# Fitting a minibinder to N5-carboxyaminoimidazole ribonucleotide mutase

This site on N5-carboxyaminoimidazole ribonucleotide mutase mixes greasy leucine, valine and methionine side chains with histidines and other polar groups, spread over helices and loops. A binder has to cover the nonpolar surface without stranding polar atoms away from water or a hydrogen-bond partner. Every structure and binding outcome here is computed rather than measured.

Target: MTHLRDTAPADVSIVMGSDSDWPVMAAAAEALEELGISHTVQVVSAHRMPHEMLQHGVDAAAAGYRVVIAGAGGAAHLPGMLASVTPLPVIGVPVPLKQLDGLDSLLSIVQMPAGVPVATVSVGGARNAGLLAARILAAGTDEQALALRSRIEAFQESLRDAAHAKGQALARRLHAADEERPPATTLTPTPEDS

Starting binder, 87 residues: SEAAAVASFLPVLKAAIAIVTNLARNAPNPDPADLETLKKIKEQADKVGTDKELLEETLKNFLRLMMKFFLGMSDEEFEAWGESDDD

Each design modifies the best design so far, and its substitutions carry forward only if predicted binding improves. Target residues are labelled as such; all others belong to the binder.

## The tail and helix 4

D86Y replaces a tail aspartate that has no steady target contact. The predicted effect on binding is neutral. The tyrosine meets target L97, and D87 gains a hydrogen bond to the target's H47 backbone, apparently without net benefit.

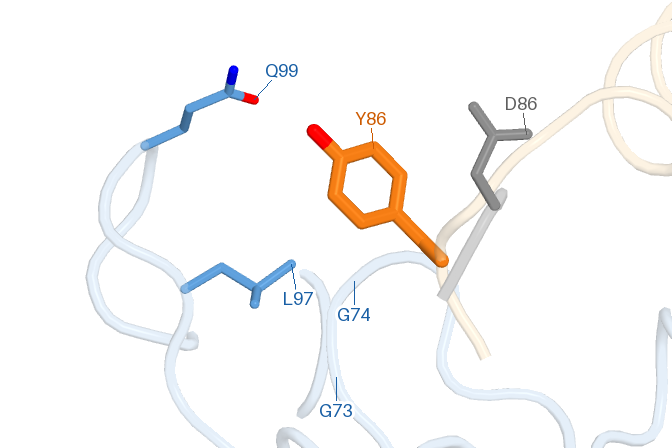
D86Y near target G73, L97 and Q99, with the old binder laid onto the new pose: old side chain gray, new one orange, target residues blue. Here and below, any dashes link polar atoms that lie close in one sampled model; the text goes by what most predictions agree on, which may be fewer bonds.

W81S shrinks a tryptophan that rests against target A46, H47 and H77. The prediction: a worse binder. No reliable pose emerges, plausibly because serine cannot cover the surface that the broad indole does.

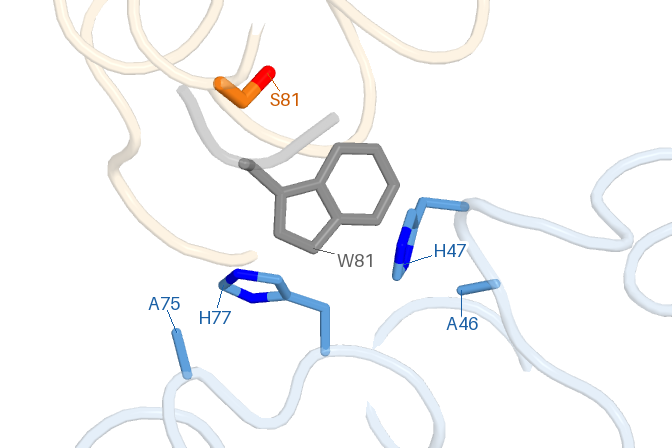
W81S, laid onto the earlier pose, beside target A46, H47 and H77.

## Helix 3 and its surroundings

L63F, F69D and D86P alter a leucine against target P50, a phenylalanine grazing target P113, and the free tail aspartate. Relative to the starting design, this one is expected to bind far worse. Its placement is uncertain; crowding at 63 or charge at 69 could contribute, but no substitution is isolated.

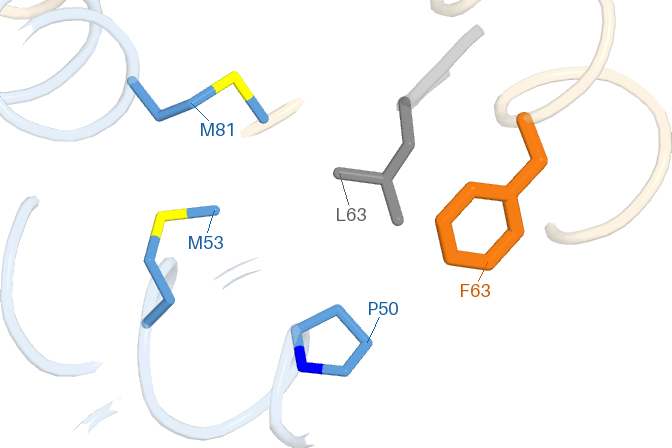
L63F, laid onto the earlier pose, beside target P50, M53 and M81.

E56F replaces the glutamate that hydrogen-bonds to target H51. This form is predicted to perform far worse than the starting design. It finds no dependable pose, suggesting that the histidine needs a polar partner.

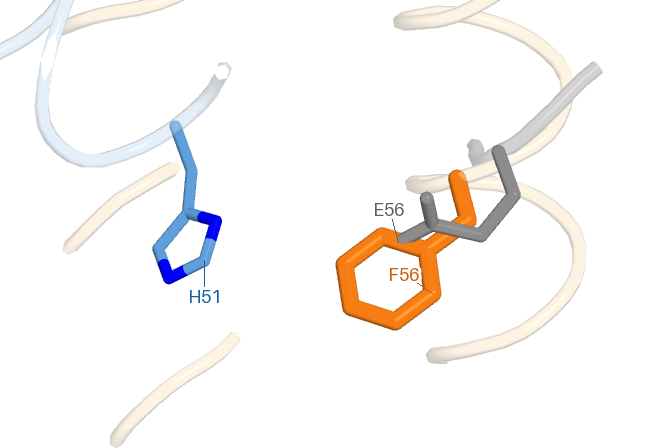
E56F beside target H51.

F70Y adds a hydroxyl to the ring touching target S84, M112, P113 and V116, while D86W enlarges the free tail residue. For predicted binding, the pair is harmful. Without a trustworthy pose, contacts cannot say which is responsible.

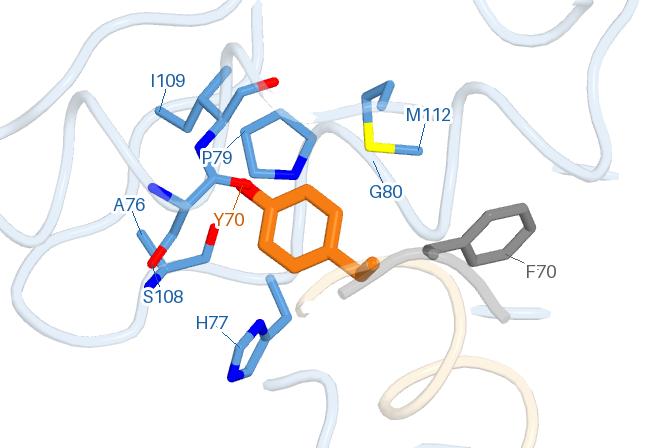
F70Y, laid onto the earlier pose, near target H77, G80, S108 and M112.

V20F, P28M and L59V change a valine grazing target S84 and V85, a loop proline against target A114, and a leucine against target P50 and H51. The computed verdict is unfavorable. The pose is unresolved, and valine's shorter reach at 59 is only one possible cause.

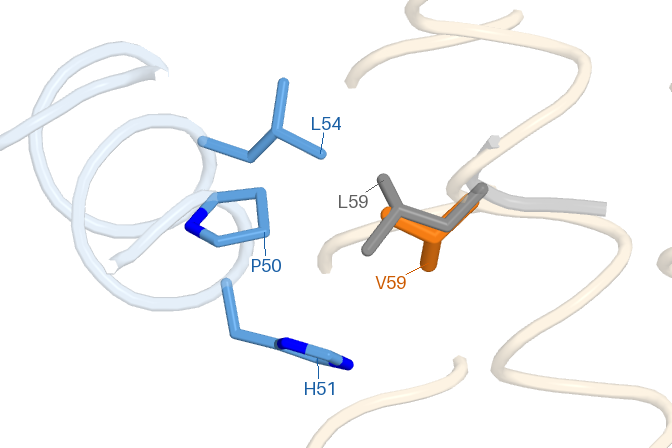
L59V beside target P50, H51 and L54.

## Along the target's loops

G82M gives a side chain to a helix 4 glycine that only brushes target H47. The prediction: a better binder, so G82M carries forward. Methionine also just brushes that histidine, leaving the gain unexplained by contacts. It may steady the helix, since it favors helical structure more than glycine does.

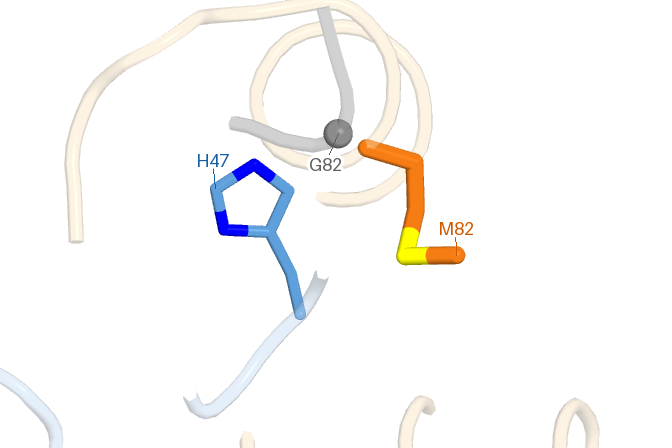
G82M beside target H47.

L23T and F69Y replace a leucine now resting on target S84 and a phenylalanine now without steady contact. Relative to the best design so far, this one is predicted to bind better, and both substitutions are kept. Y69 settles against target P113, while T23 skims target A114 and V116. P28 also regains target A114, and M66 reaches target L54. Better overall seating may explain the gain, though neither substitution can claim it alone.

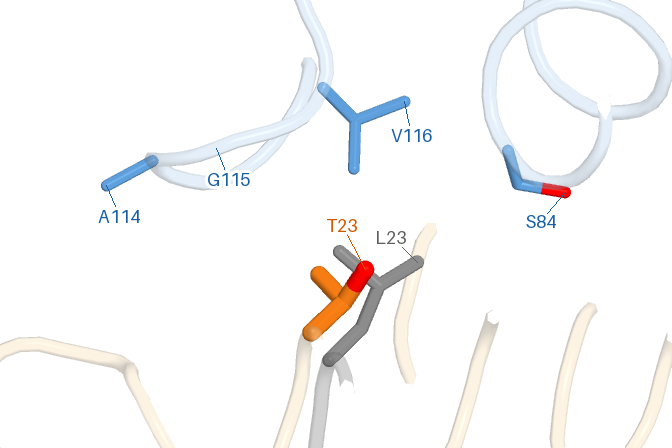
L23T near target S84, A114 and V116.

L71F enlarges a helix 3 leucine that touches target H77. This form is predicted to perform far worse than the best design so far. The ring reaches target G80, M81, M112 and P113, but the binder shifts. A5 and S8 gain hydrogen bonds, while V12 loses target L54 and Q55, and I19 loses target V85. The local gain seems to cost helix 1 its packing.

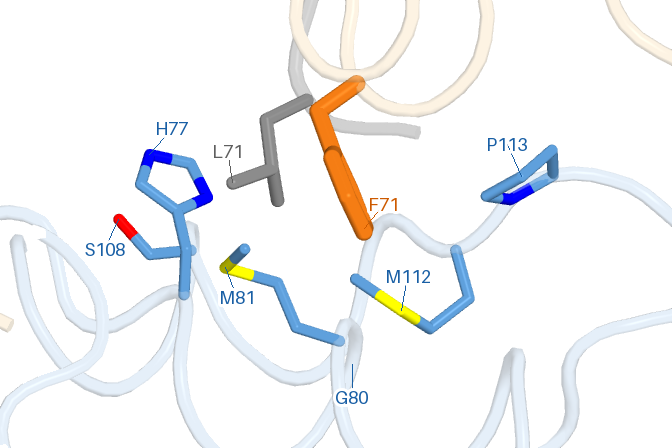
L71F among target H77, G80, M81, M112 and P113.

## The face of helix 1

V12K and L13V change a valine nestled against target L54, Q55 and V58 and a leucine grazing target L54. For predicted binding, the pair is very harmful. No convincing pose remains, perhaps because lysine brings length and charge to a snug site, although L13V may contribute.

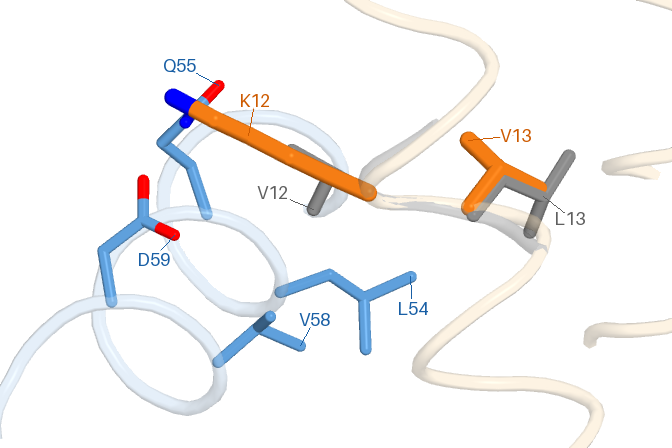
V12K and L13V, laid onto the earlier pose, near target L54, Q55 and V58.

T23V swaps a hydroxyl for a methyl on the threonine skimming target A114 and V116. The computed verdict is unfavorable. Valine makes firmer contact with target V116, so packing does not explain the loss; this edge position may prefer a polar group.

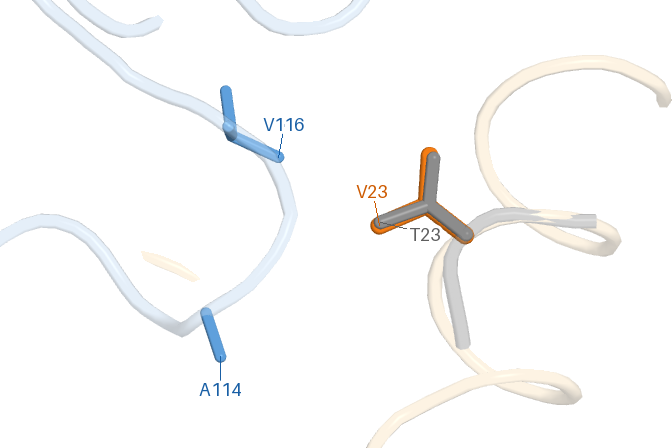
T23V beside target A114 and V116.

I19K replaces the isoleucine lying against target V85. The prediction: a worse binder. Lysine keeps that contact, but a flexible, charged chain is probably a poorer match for a nonpolar valine.

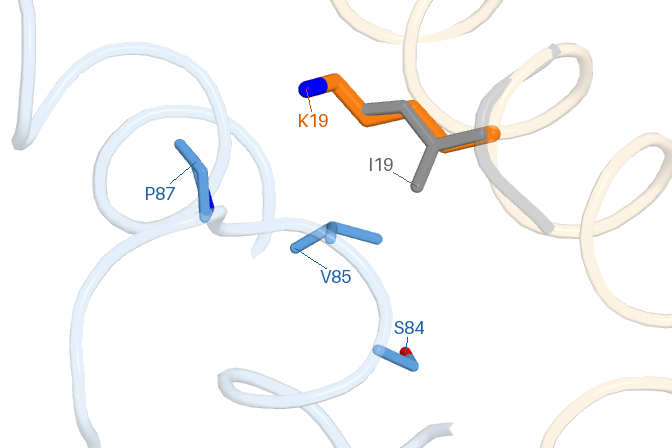
I19K near target S84, V85 and P87.

## Across helices 1 and 3

L59Q and M66F alter the leucine against target P50 and H51 and the methionine against target L54 and M81. Relative to the best design so far, this one is expected to bind far worse. The pose is uncertain. Burying an amide or forcing a rigid ring into methionine's space could each be costly.

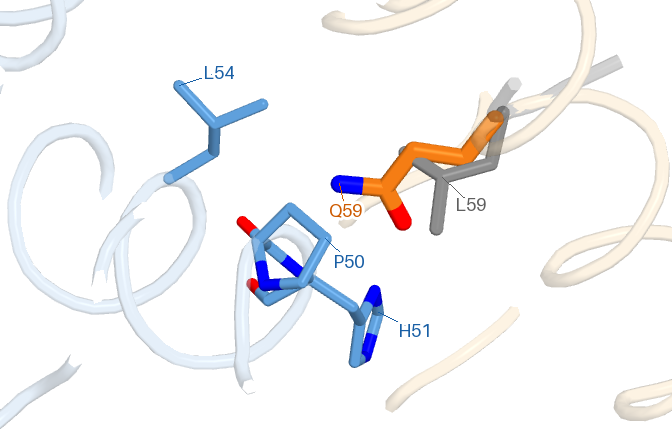
L59Q beside target P50, H51 and L54.

F9K, E56R and L71F change the ring against target H51 and L54, the hydrogen-bond partner of target H51, and the leucine on target H77. This form is predicted to perform far worse than the best design so far. K9 retains only target H51, R56 has no steady contact, and P28 and M66 lose target A114 and L54, respectively. F71 adds target G80, M81 and M112, and W81 reaches target M81. A disrupted grip around target H51 may matter, but L71F alone also fares badly.

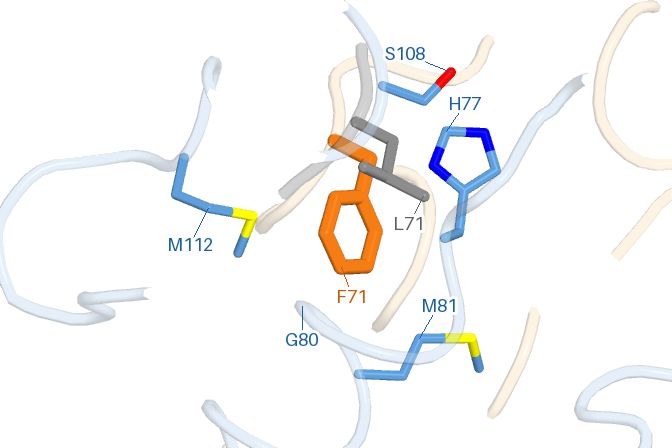
L71F among target H77, G80, M81 and M112.

I19V, L59M and L71F exchange nonpolar residues that touch target V85, target P50 and H51, and target H77, respectively. For predicted binding, the combination is very harmful. No reliable pose emerges; apparently the other substitutions do not compensate for L71F.

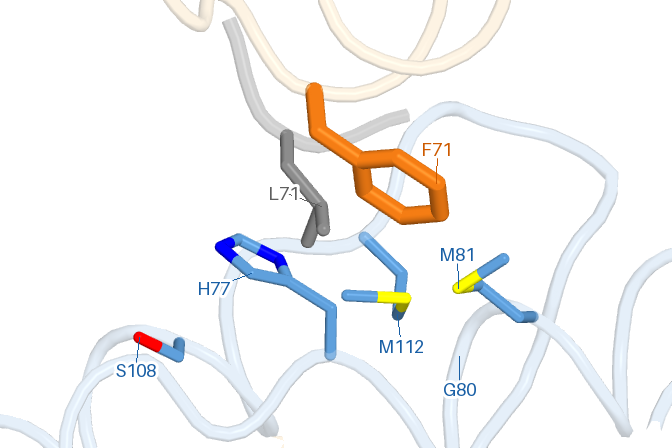
L71F near target H77, M81, S108 and M112.

V12T, A18R and L71F replace the valine against target L54, Q55 and V58, an alanine without steady contact, and the leucine on target H77. The computed verdict is favorable, and all three carry forward. T12 keeps valine's contacts and adds a hydrogen bond to target Q55. F71 spans target H77, G80, M81 and M112, while R18 makes no lasting contact. The hydrogen bond may hold helix 1 in place as the ring settles, though an indirect contribution from R18 cannot be excluded.

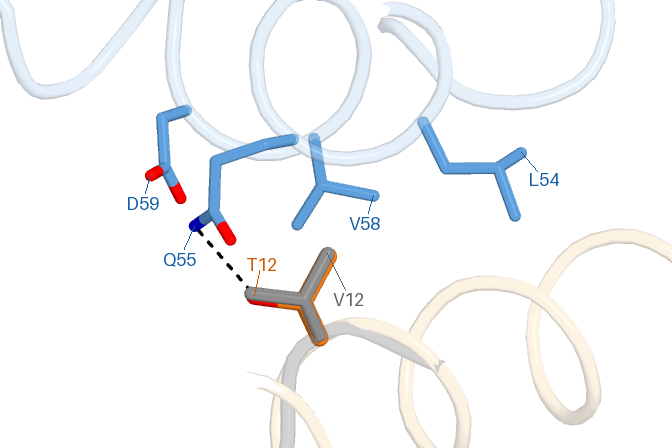
V12T beside target L54, Q55 and V58.

T12V, L63M and F70Y change the threonine bonded to target Q55, the leucine on target P50, and the ring against target S84, M112, P113 and V116. The prediction: essentially no change in binding, so none is kept. V12 loses the hydrogen bond, M63 adds target M53 and M81, and Y70 keeps the ring's contacts. F71 loses target G80, and D87 loses target G17. Gains and losses may cancel.

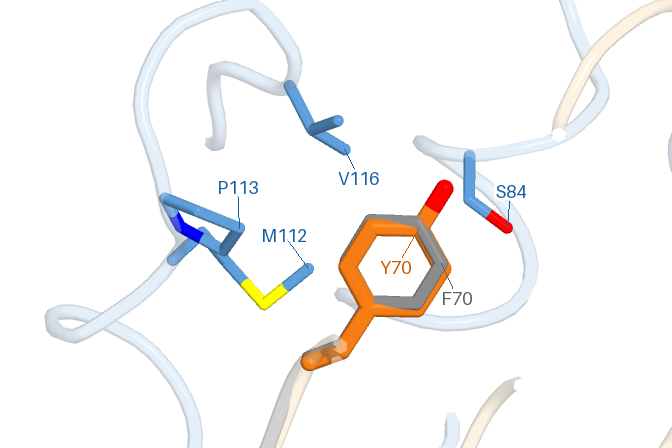
F70Y among target S84, M112, P113 and V116.

T12L enlarges the threonine that sits against target L54, Q55 and V58 and hydrogen-bonds to that glutamine. Relative to the best design so far, it is predicted to bind far worse. No dependable pose emerges. Valine also lacks a hydroxyl yet fits here, so leucine's size and branching are the likelier problem.

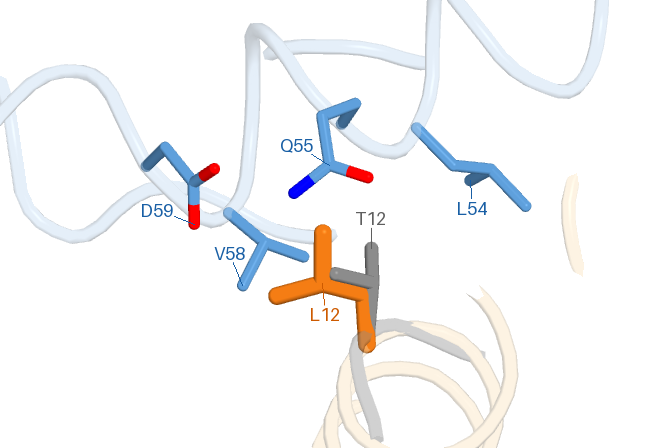
T12L, laid onto the earlier pose, beside target L54, Q55 and V58.

## The whole interface

The best design overall carries V12T, A18R, L23T, F69Y, L71F and G82M. It is predicted to bind far better than the start, with a confidently modelled interface.

Final binder: SEAAAVASFLPTLKAAIRIVTNTARNAPNPDPADLETLKKIKEQADKVGTDKELLEETLKNFLRLMMKYFFGMSDEEFEAWMESDDD

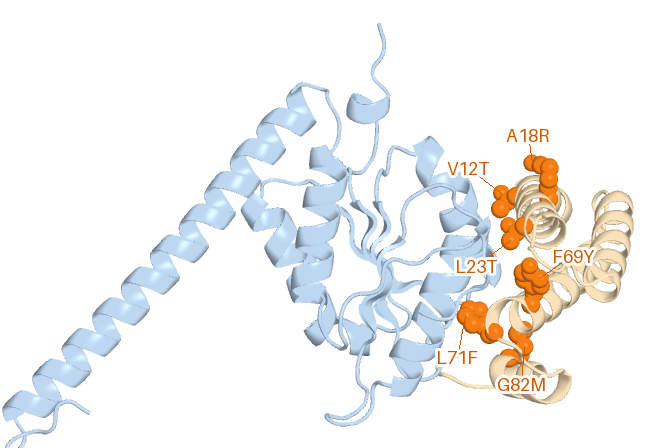
The final complex, with the target pale blue, the binder pale orange and side chains that differ from the start as orange spheres.

The predictions favor a nonpolar core on helix 3. L59, F62, L63, M66 and M67 cover the target's P50, L54 and M81 region, while aromatic rings at 69 and 70 can meet target P113. Helix 1 adds F9 against target H51 and L54, and does best with a small, beta-branched residue at 12 and a nonpolar one at 19. A broad ring at 81 covers target H47 and H77.

Around that core, the models favor polar partners: E56 for target H51 and T12 for target Q55. In the final tail, S84, D86 and D87 hydrogen-bond to target H47, and D85 forms a salt bridge with target R48. Threonine is preferred to valine at 23, and methionine to glycine at 82, despite little contact.

The predictions argue against long side chains at 12, lysine at 19, a small residue at 81 and loss of the hydrogen bond at 56. Phenylalanine at 71 is favored only alongside T12 and R18, which suggests that extra packing pays when the rest of the binder stays seated.